# Designing a nanobody against an acyl-CoA thioesterase

The target is an acyl-CoA thioesterase from a Deltaproteobacteria bacterium.

Target sequence: MDAFRHVNNVVYFRWFKIARIAYFEKLGAFKPLPDTTIGPILVETSARYLKALTYPDTISVGVKSIHFSPEKIEQRYLIVSQRKNYACTEGAATIFGYDYKSMKRATIPDQVLKAIEKLEKNH

Starting nanobody, numbered sequentially along the chain: QVQLQESGGGLVQAGGSLRLSCAASGHTSSIFAMGWFRQAPGKEREFVGAIILIAGTTSYADSVKDRFTISRDNAKNTVYLEMNNLKPEDTAVYYCAADLDFDPSFTSPSSVDYWGQGTQVTVSS

Predicted complex (target, then binder):
């Protein structure tokens, strides 16, 4: 039997996705703005693999917004192996505001930018 | 975690209509889009249509366009598939699907985060 199993690349992007979703839920942003159809849209994502991650492991995923403006939000992710206690993968994402009714890029609402600023200031 | 439960499948004559429902439960506030896929015997699961929940904007596969309509009831966390002018080719297991990420091109099974159990639709000739 193969005693050694590596984590597939696709799994890292799934972990970034989970962290990204949790981040926007914690903000409360893009939710219940009356009469708004503007939400976030993921336009680019990437990963840099630093060290191999093998099963079994428990991992931590950190996320922060390193840039946010009316035009875009730039996020960075960090995956840390709890078993090995080192960073194993870095990730990035670019997020635009998007009007899902008209299907066009939109300015990120000020309420969202203020929520990001508050969240990032406390950490 | 999100759970999806389909209902409304059954046997119908060609030219007939059915309405499928998909109720979402659990952590439903994180759902970005919901939709329907179908799988005929011996075929891969294929996209039928989807709705983006924040905007109500719908999209459909070409094979069902103008015959199928997706609608939503956000208060009940439920989406519907109204199928009209059914053809034997529409015979399949229909799966409800949910996507949590911000991607309006929710048309590949690999981009689906949660699946329902499926409901059989059989269109007799």
């Amino acid at each position: 039997m193969d005693a050694f199993r590596h984590v597939n690349n696709v799994v890292y992007f799934r972990w970034f996705k989970i962290a990204r979703i949790a981040y926007f839920e914690k903000l409360g942003a893009f939710k219940p703005l009356p009469d708004t159809t503007i939400g976030p849209i993921l336009v680019e994502t990437s990963a840099r693999y630093l060290k191999a991650l093998t099963y079994p492991d428990t991992i931590s995923v950190g996320v922060k917004s390193i840039h946010f403006s009316p035009e875009k939000i730039e996020q960075r992710y960090l995956i840390v192996s709890q078993r090995k206690n080192y960073a194993c993968t870095e990730g990035a994402a670019t997020i635009f505001g998007y009007d899902y009714k008209s299907m066009k890029r939109a300015t990120i609402p000020d309420q969202v930018l203020k929520a990001i600023e508050k969240l990032e200031k406390n950490h | 975690q999100v759970q999806l439960q389909e209902s409304g499948g059954g046997l119908v004559q060609a030219g007939g209509s059915l309405r499928l429902s998909c109720a979402a439960s659990g952590h439903t506030s994180s759902i970005f889009a919901m939709g329907w896929f179908r799988q005929a015997p011996g075929k891969e699961r294929e996209f039928v249509g989807a709705i983006i929940l924040i905007a109500g904007t719908t999209s459909y596969a070409d094979s069902v366009k103008d015959r199928f309509t997706i609608s939503r009831d956000n208060a009940k966390n439920t989406v519907y598939l109204e199928m009209n002018n059914l053809k034997p080719e529409d015979t399949a297991v229909y799966y409800c699907a949910a996507d949590l990420d911000f991607d309006p091109s929710f048309t590949s099974p690999s981009s689906v985060d949660y699946w329902g159990q499926g409901t059989q639709v059989t269109v007799s000739s």

All structures and binding effects here are model predictions, so experiments might show something different.

## The binding loops along the target's helix and strand

The first candidate carries three mutations in the binder's CDR3: valine in place of Leu100, threonine in place of Asp101 and tyrosine in place of Phe102. The result is a large predicted loss against the starting design, which remains the parent sequence, the best design so far.

In the parent, binder Leu100 rests on target Ile21, while binder Asp101 lies against target Lys17 and forms a salt bridge with Arg20 on the same helix. Binder Phe102 sits among target Phe24, Pro40 and Ile41, and makes a backbone-to-backbone hydrogen bond with target Leu42. The model cannot place the mutant reliably. A shorter hydrophobic side chain, a missing charge or a hydroxyl in a nonpolar patch could each be responsible.

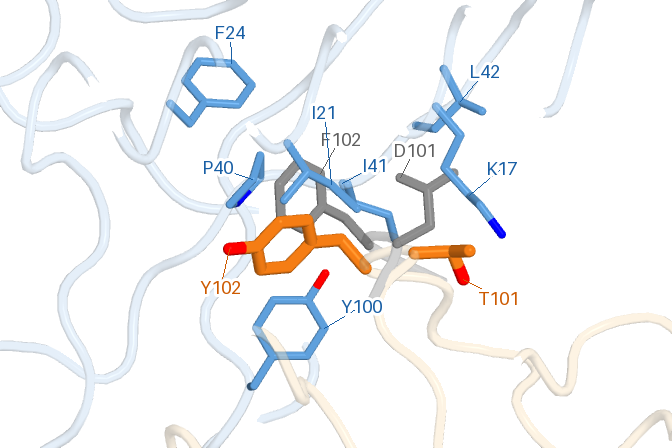
Tyrosine in place of binder Phe102 and threonine in place of Asp101, with old side chains gray, new ones orange, and target residues including Lys17, Phe24, Pro40 and Ile41 blue. Throughout, dashed lines are the polar contacts of just the one model drawn; the discussion ignores those that don't recur across predictions.

Proline in place of binder Phe102 is expected to reduce affinity, and the parent sequence stands. Proline still touches target Pro40, but loses Phe24, Ile41 and the hydrogen bond to Leu42. Its small ring covers less surface, and it both constrains the backbone and lacks an amide hydrogen, so it probably harms packing and backbone pairing together.

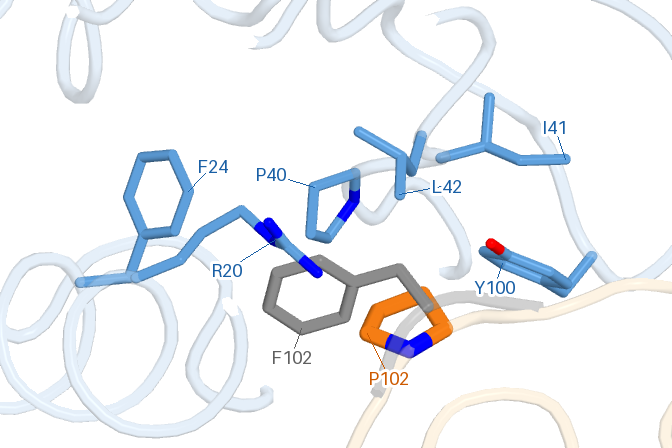
Proline in place of binder Phe102, shown with target Phe24, Pro40, Ile41 and Leu42.

In the binder's CDR1, asparagine in place of Ser30 leaves predicted affinity about the same. Serine only grazes target Glu25, whereas the longer asparagine hydrogen-bonds to it and lies against both Glu25 and Ile21. The added contacts bring no clear benefit, perhaps because a hydrogen bond here only replaces one to water. The mutation is not kept.

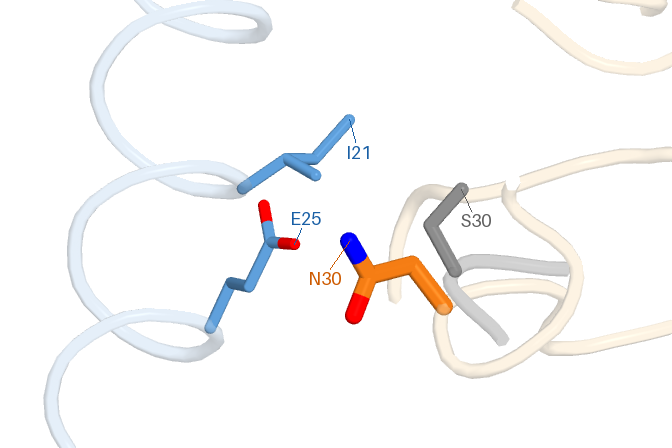
Asparagine in place of binder Ser30, beside target Ile21 and Glu25.

With glycine in place of Asp113 in CDR3, the nanobody is much less likely to bind, by the model. The parent's aspartate forms a salt bridge with target Lys17, and the candidate has no dependable bound arrangement. Glycine removes the charge and loosens the backbone, and either effect could matter. Asp113 stays.

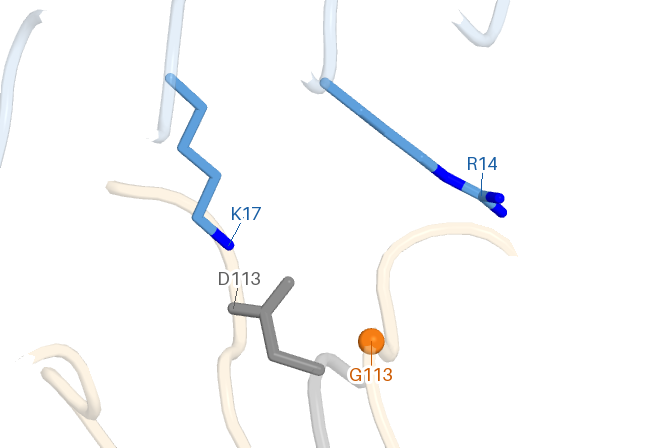
Glycine in place of binder Asp113, with target Arg14 and Lys17.

Leucine in place of binder Phe102 is predicted to destabilize the complex and is set aside. The modelled position is too uncertain to say which contacts survive. Leucine is hydrophobic and has an ordinary backbone, so the loss suggests that the patch formed by target Phe24, Pro40 and Ile41 prefers the size and flat face of a phenyl ring.

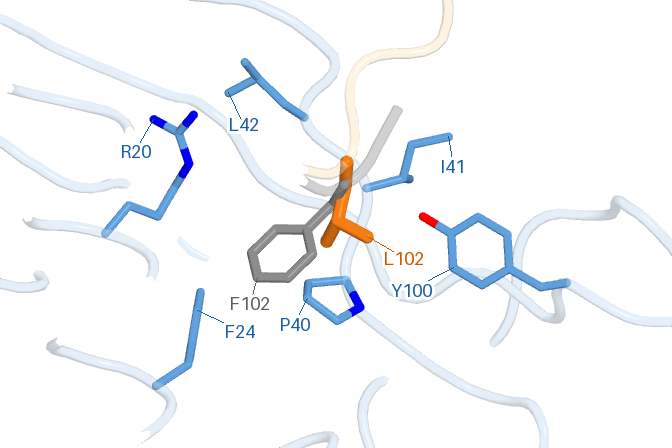
Leucine in place of binder Phe102, with target Arg20, Phe24, Pro40 and Ile41 among the residues drawn.

Isoleucine in place of binder Leu100 makes no appreciable difference to predicted binding. It keeps the contact with target Ile21 and adds one with Lys17, while binder Phe102 now also reaches target Ile21. The site seems to accept either of these equally sized hydrophobic side chains, and the parent sequence keeps leucine.

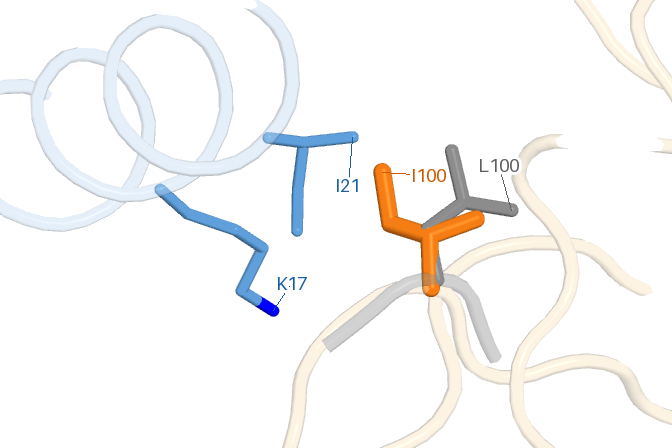
Isoleucine in place of binder Leu100, next to target Lys17 and Ile21.

## CDR1 beside target Tyr100

Tyrosine in place of binder Phe32 gives a large predicted loss and is dropped. The parent's phenylalanine leans on target Tyr100, but the model finds no convincing way to seat the mutant. The only addition is a hydroxyl at the tip of the ring, which may lack room or a hydrogen-bonding partner.

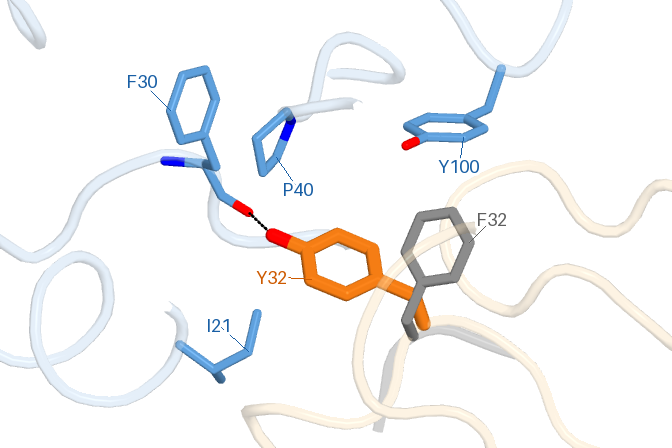
Tyrosine in place of binder Phe32, with target Ile21, Phe30, Pro40 and Tyr100.

Histidine in place of binder Phe32 is expected to enhance affinity, and this candidate becomes the parent sequence. Histidine lies against target Tyr100 just as phenylalanine does. The new contacts appear elsewhere in CDR1: the backbone of binder Ser29 hydrogen-bonds to target Lys31, and binder Ser30 hydrogen-bonds to target Glu25. A smaller ring may let the loop settle closer to the target, which would also fit the poor result with the larger tyrosine.

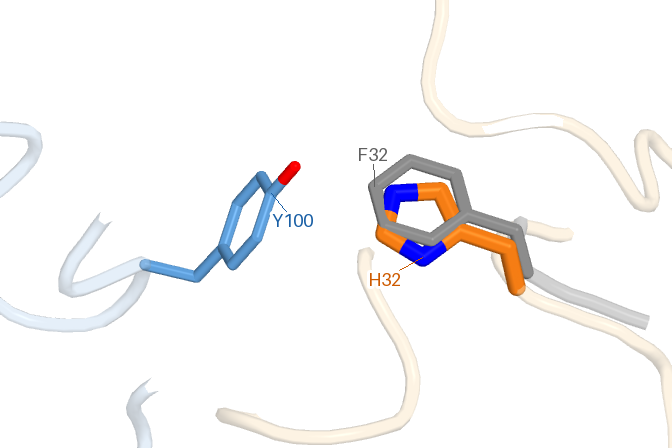
Histidine in place of binder Phe32, alongside target Tyr100.

## The middle and base of CDR3

The next candidate combines asparagine in place of binder Ser30 with two CDR3 mutations, glycine in place of Asp103 and isoleucine in place of Pro104. Together they are predicted to stabilize the complex, and all three join His32 in the parent sequence.

Binder Pro104 contacts target Ile41, whereas Ile104 lies against target Tyr98, Tyr100 and Met103, an aromatic and nonpolar surface well suited to an aliphatic side chain. Binder position 103 stays marginal: aspartate skims target Leu42, and glycine skims target Ile41 and Tyr100. Binder Asn30 keeps the hydrogen bond to target Glu25 and adds contact with Ile21, while the bond from binder Ser29 to target Lys31 disappears. The new hydrophobic packing is a plausible source of the gain, since Asn30 alone is neutral in the starting design, but no candidate isolates it.

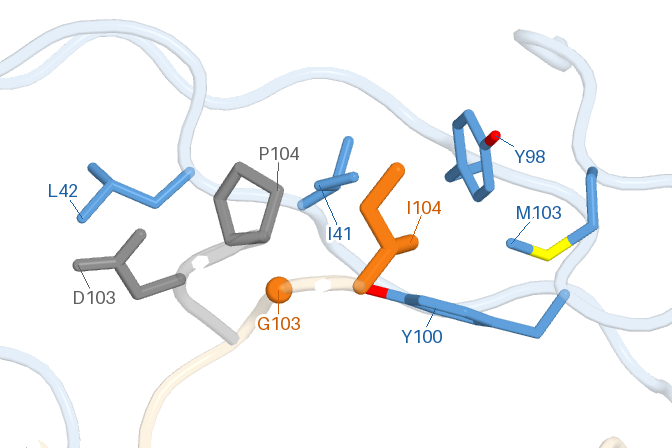
Isoleucine in place of binder Pro104 and glycine in place of Asp103, with target Ile41, Leu42, Tyr98, Tyr100 and Met103.

Aspartate in place of binder Ser111 is predicted to be roughly neutral and is not adopted. Both side chains make only glancing contact with target Lys17. A negative charge near lysine could be favorable, but no salt bridge forms in the model.

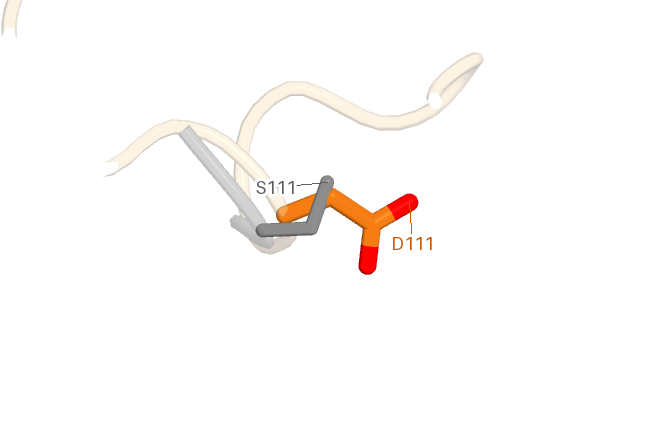
Aspartate in place of binder Ser111, with no target residue close enough to draw.

Aspartate in place of binder Ser105 brings a predicted gain and enters the parent sequence. Neither residue makes a lasting contact with the target, so the contacts do not explain the result. An effect on loop shape or longer-range electrostatics is possible.

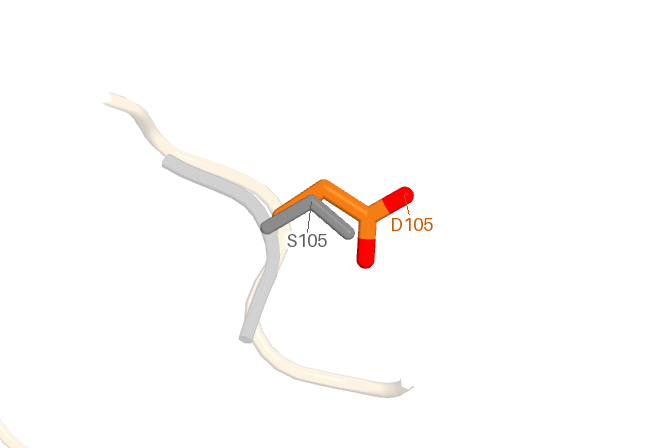
Aspartate in place of binder Ser105, with no target residue within drawing range.

Tryptophan in place of Asp113 makes the nanobody less likely to bind, by the model, so the aspartate is retained. The large ring spreads over target Lys17, Ile18 and Ile21, but the salt bridge to Lys17 is gone, and binder Phe102 loses a contact it has with target Arg20 in the current parent. Taken with the glycine result, this suggests that the charge pair is worth more here than added nonpolar surface.

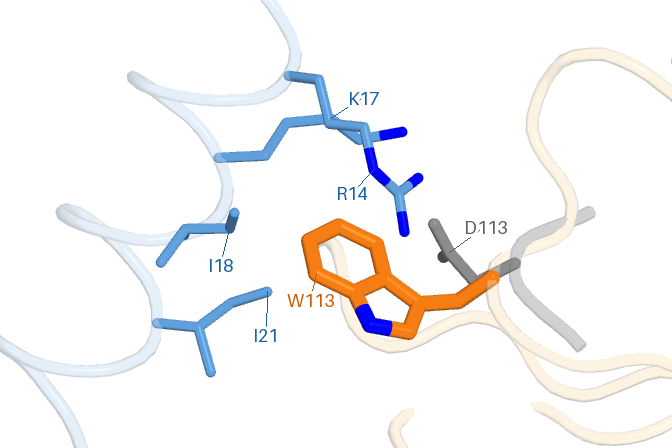
Tryptophan in place of binder Asp113, with target Arg14, Lys17, Ile18 and Ile21.

Aspartate in place of binder Ser111, now in the parent that carries Asp105, again leaves expected affinity essentially unchanged. In this background neither serine nor aspartate engages the target consistently, which fits a position at the edge of the interface. Serine stays.

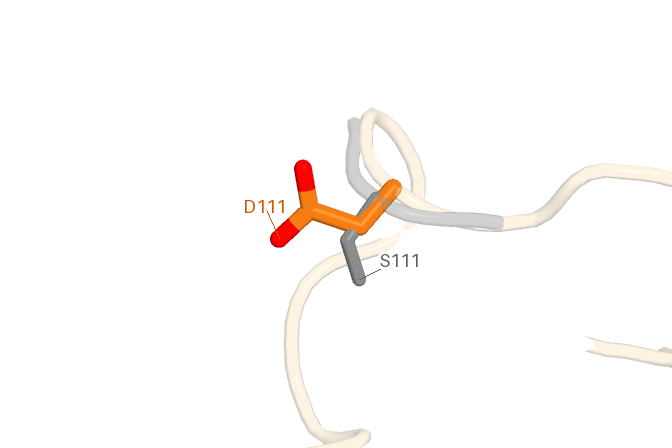
Aspartate in place of binder Ser111, with the target too distant for any residue to be shown.

Alanine in place of binder Gly103 is predicted to destabilize the complex greatly and is not carried forward. Glycine's faint contacts with target Ile41 and Tyr100 vanish, and the effects spread. Binder Ile104 loses target Tyr100 and picks up Ile41, while binder Thr57 in CDR2 parts from target Met103. One methyl group thus appears to rearrange the loop. The starting design accommodates aspartate here next to Pro104, so the need for glycine may be specific to the loop shape that positions Ile104.

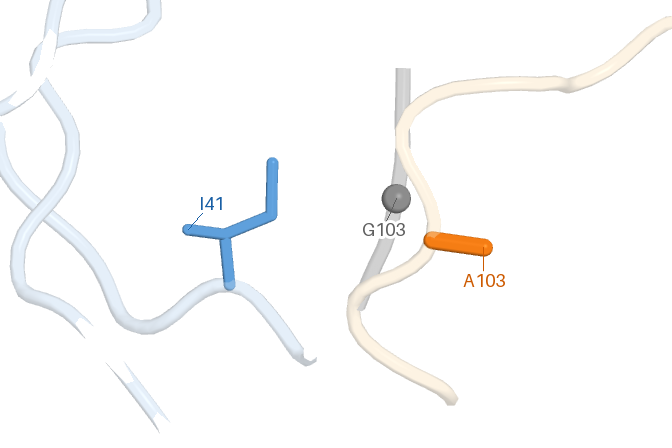
Alanine in place of binder Gly103, shown with target Ile41.

Another candidate puts asparagine in place of binder Asp101, aspartate in place of Gly103 and serine in place of Ile104. The combination is expected to reduce affinity sharply, and the parent sequence is unchanged. No trustworthy bound structure emerges. The mutations remove the charge that pairs with target Arg20, give position 103 a side chain again, and leave a small polar residue where isoleucine meets target Tyr98, Tyr100 and Met103. Their shares of the loss cannot be separated.

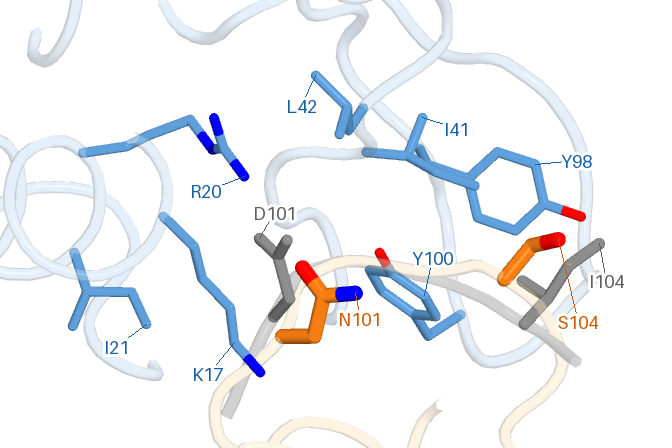
Asparagine in place of binder Asp101 and serine in place of Ile104, with target residues including Lys17, Arg20, Tyr98 and Tyr100.

## The whole interface

The best design overall carries Asn30, His32, Gly103, Ile104 and Asp105. It shows a large predicted gain over the starting nanobody, and the model is confident in its interface.

Final sequence: QVQLQESGGGLVQAGGSLRLSCAASGHTSNIHAMGWFRQAPGKEREFVGAIILIAGTTSYADSVKDRFTISRDNAKNTVYLEMNNLKPEDTAVYYCAADLDFGIDFTSPSSVDYWGQGTQVTVSS

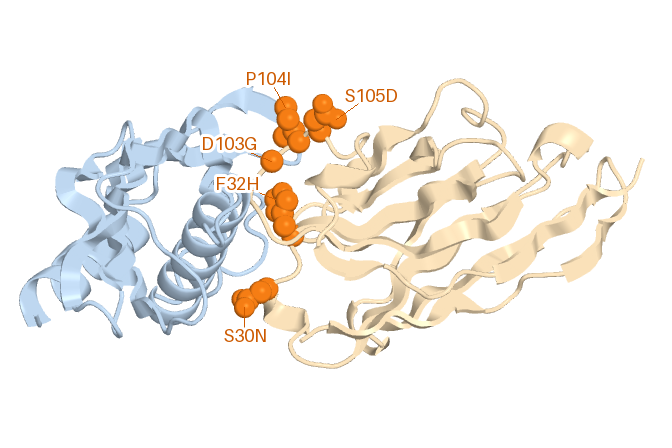
The final complex, with the target pale blue, the binder pale orange and the side chains that differ from the start as orange spheres.

The predictions favor a binder whose CDR3 supplies both acidic and hydrophobic side chains. Binder Asp101 and Asp113 pair with target Arg20 and Lys17 respectively, although only Asp113 is tested on its own. Phenylalanine at binder position 102 covers target Phe24, Pro40 and Ile41 while its backbone pairs with Leu42. Either leucine or isoleucine at binder position 100 serves against target Ile21.

Target Tyr100 draws in all three loops. Here the predictions favor a compact histidine ring at binder position 32, and Ile104 preceded by Gly103. In CDR2, binder Ile52, Ile54 and Ala55 rest on that tyrosine and Thr57 hydrogen-bonds to its backbone, but no candidate varies these residues. Binder Ser29 and Asn30 offer polar partners to target Glu25, and binder Asp105 is favored without any direct contact to explain it.

On the binder, the predictions argue against removing the charge at 113, putting leucine or proline at 102, putting tyrosine at 32, or adding even a methyl group at 103 next to Ile104. They also give no reason to pursue extra contacts for their own sake, particularly at the cost of a salt bridge.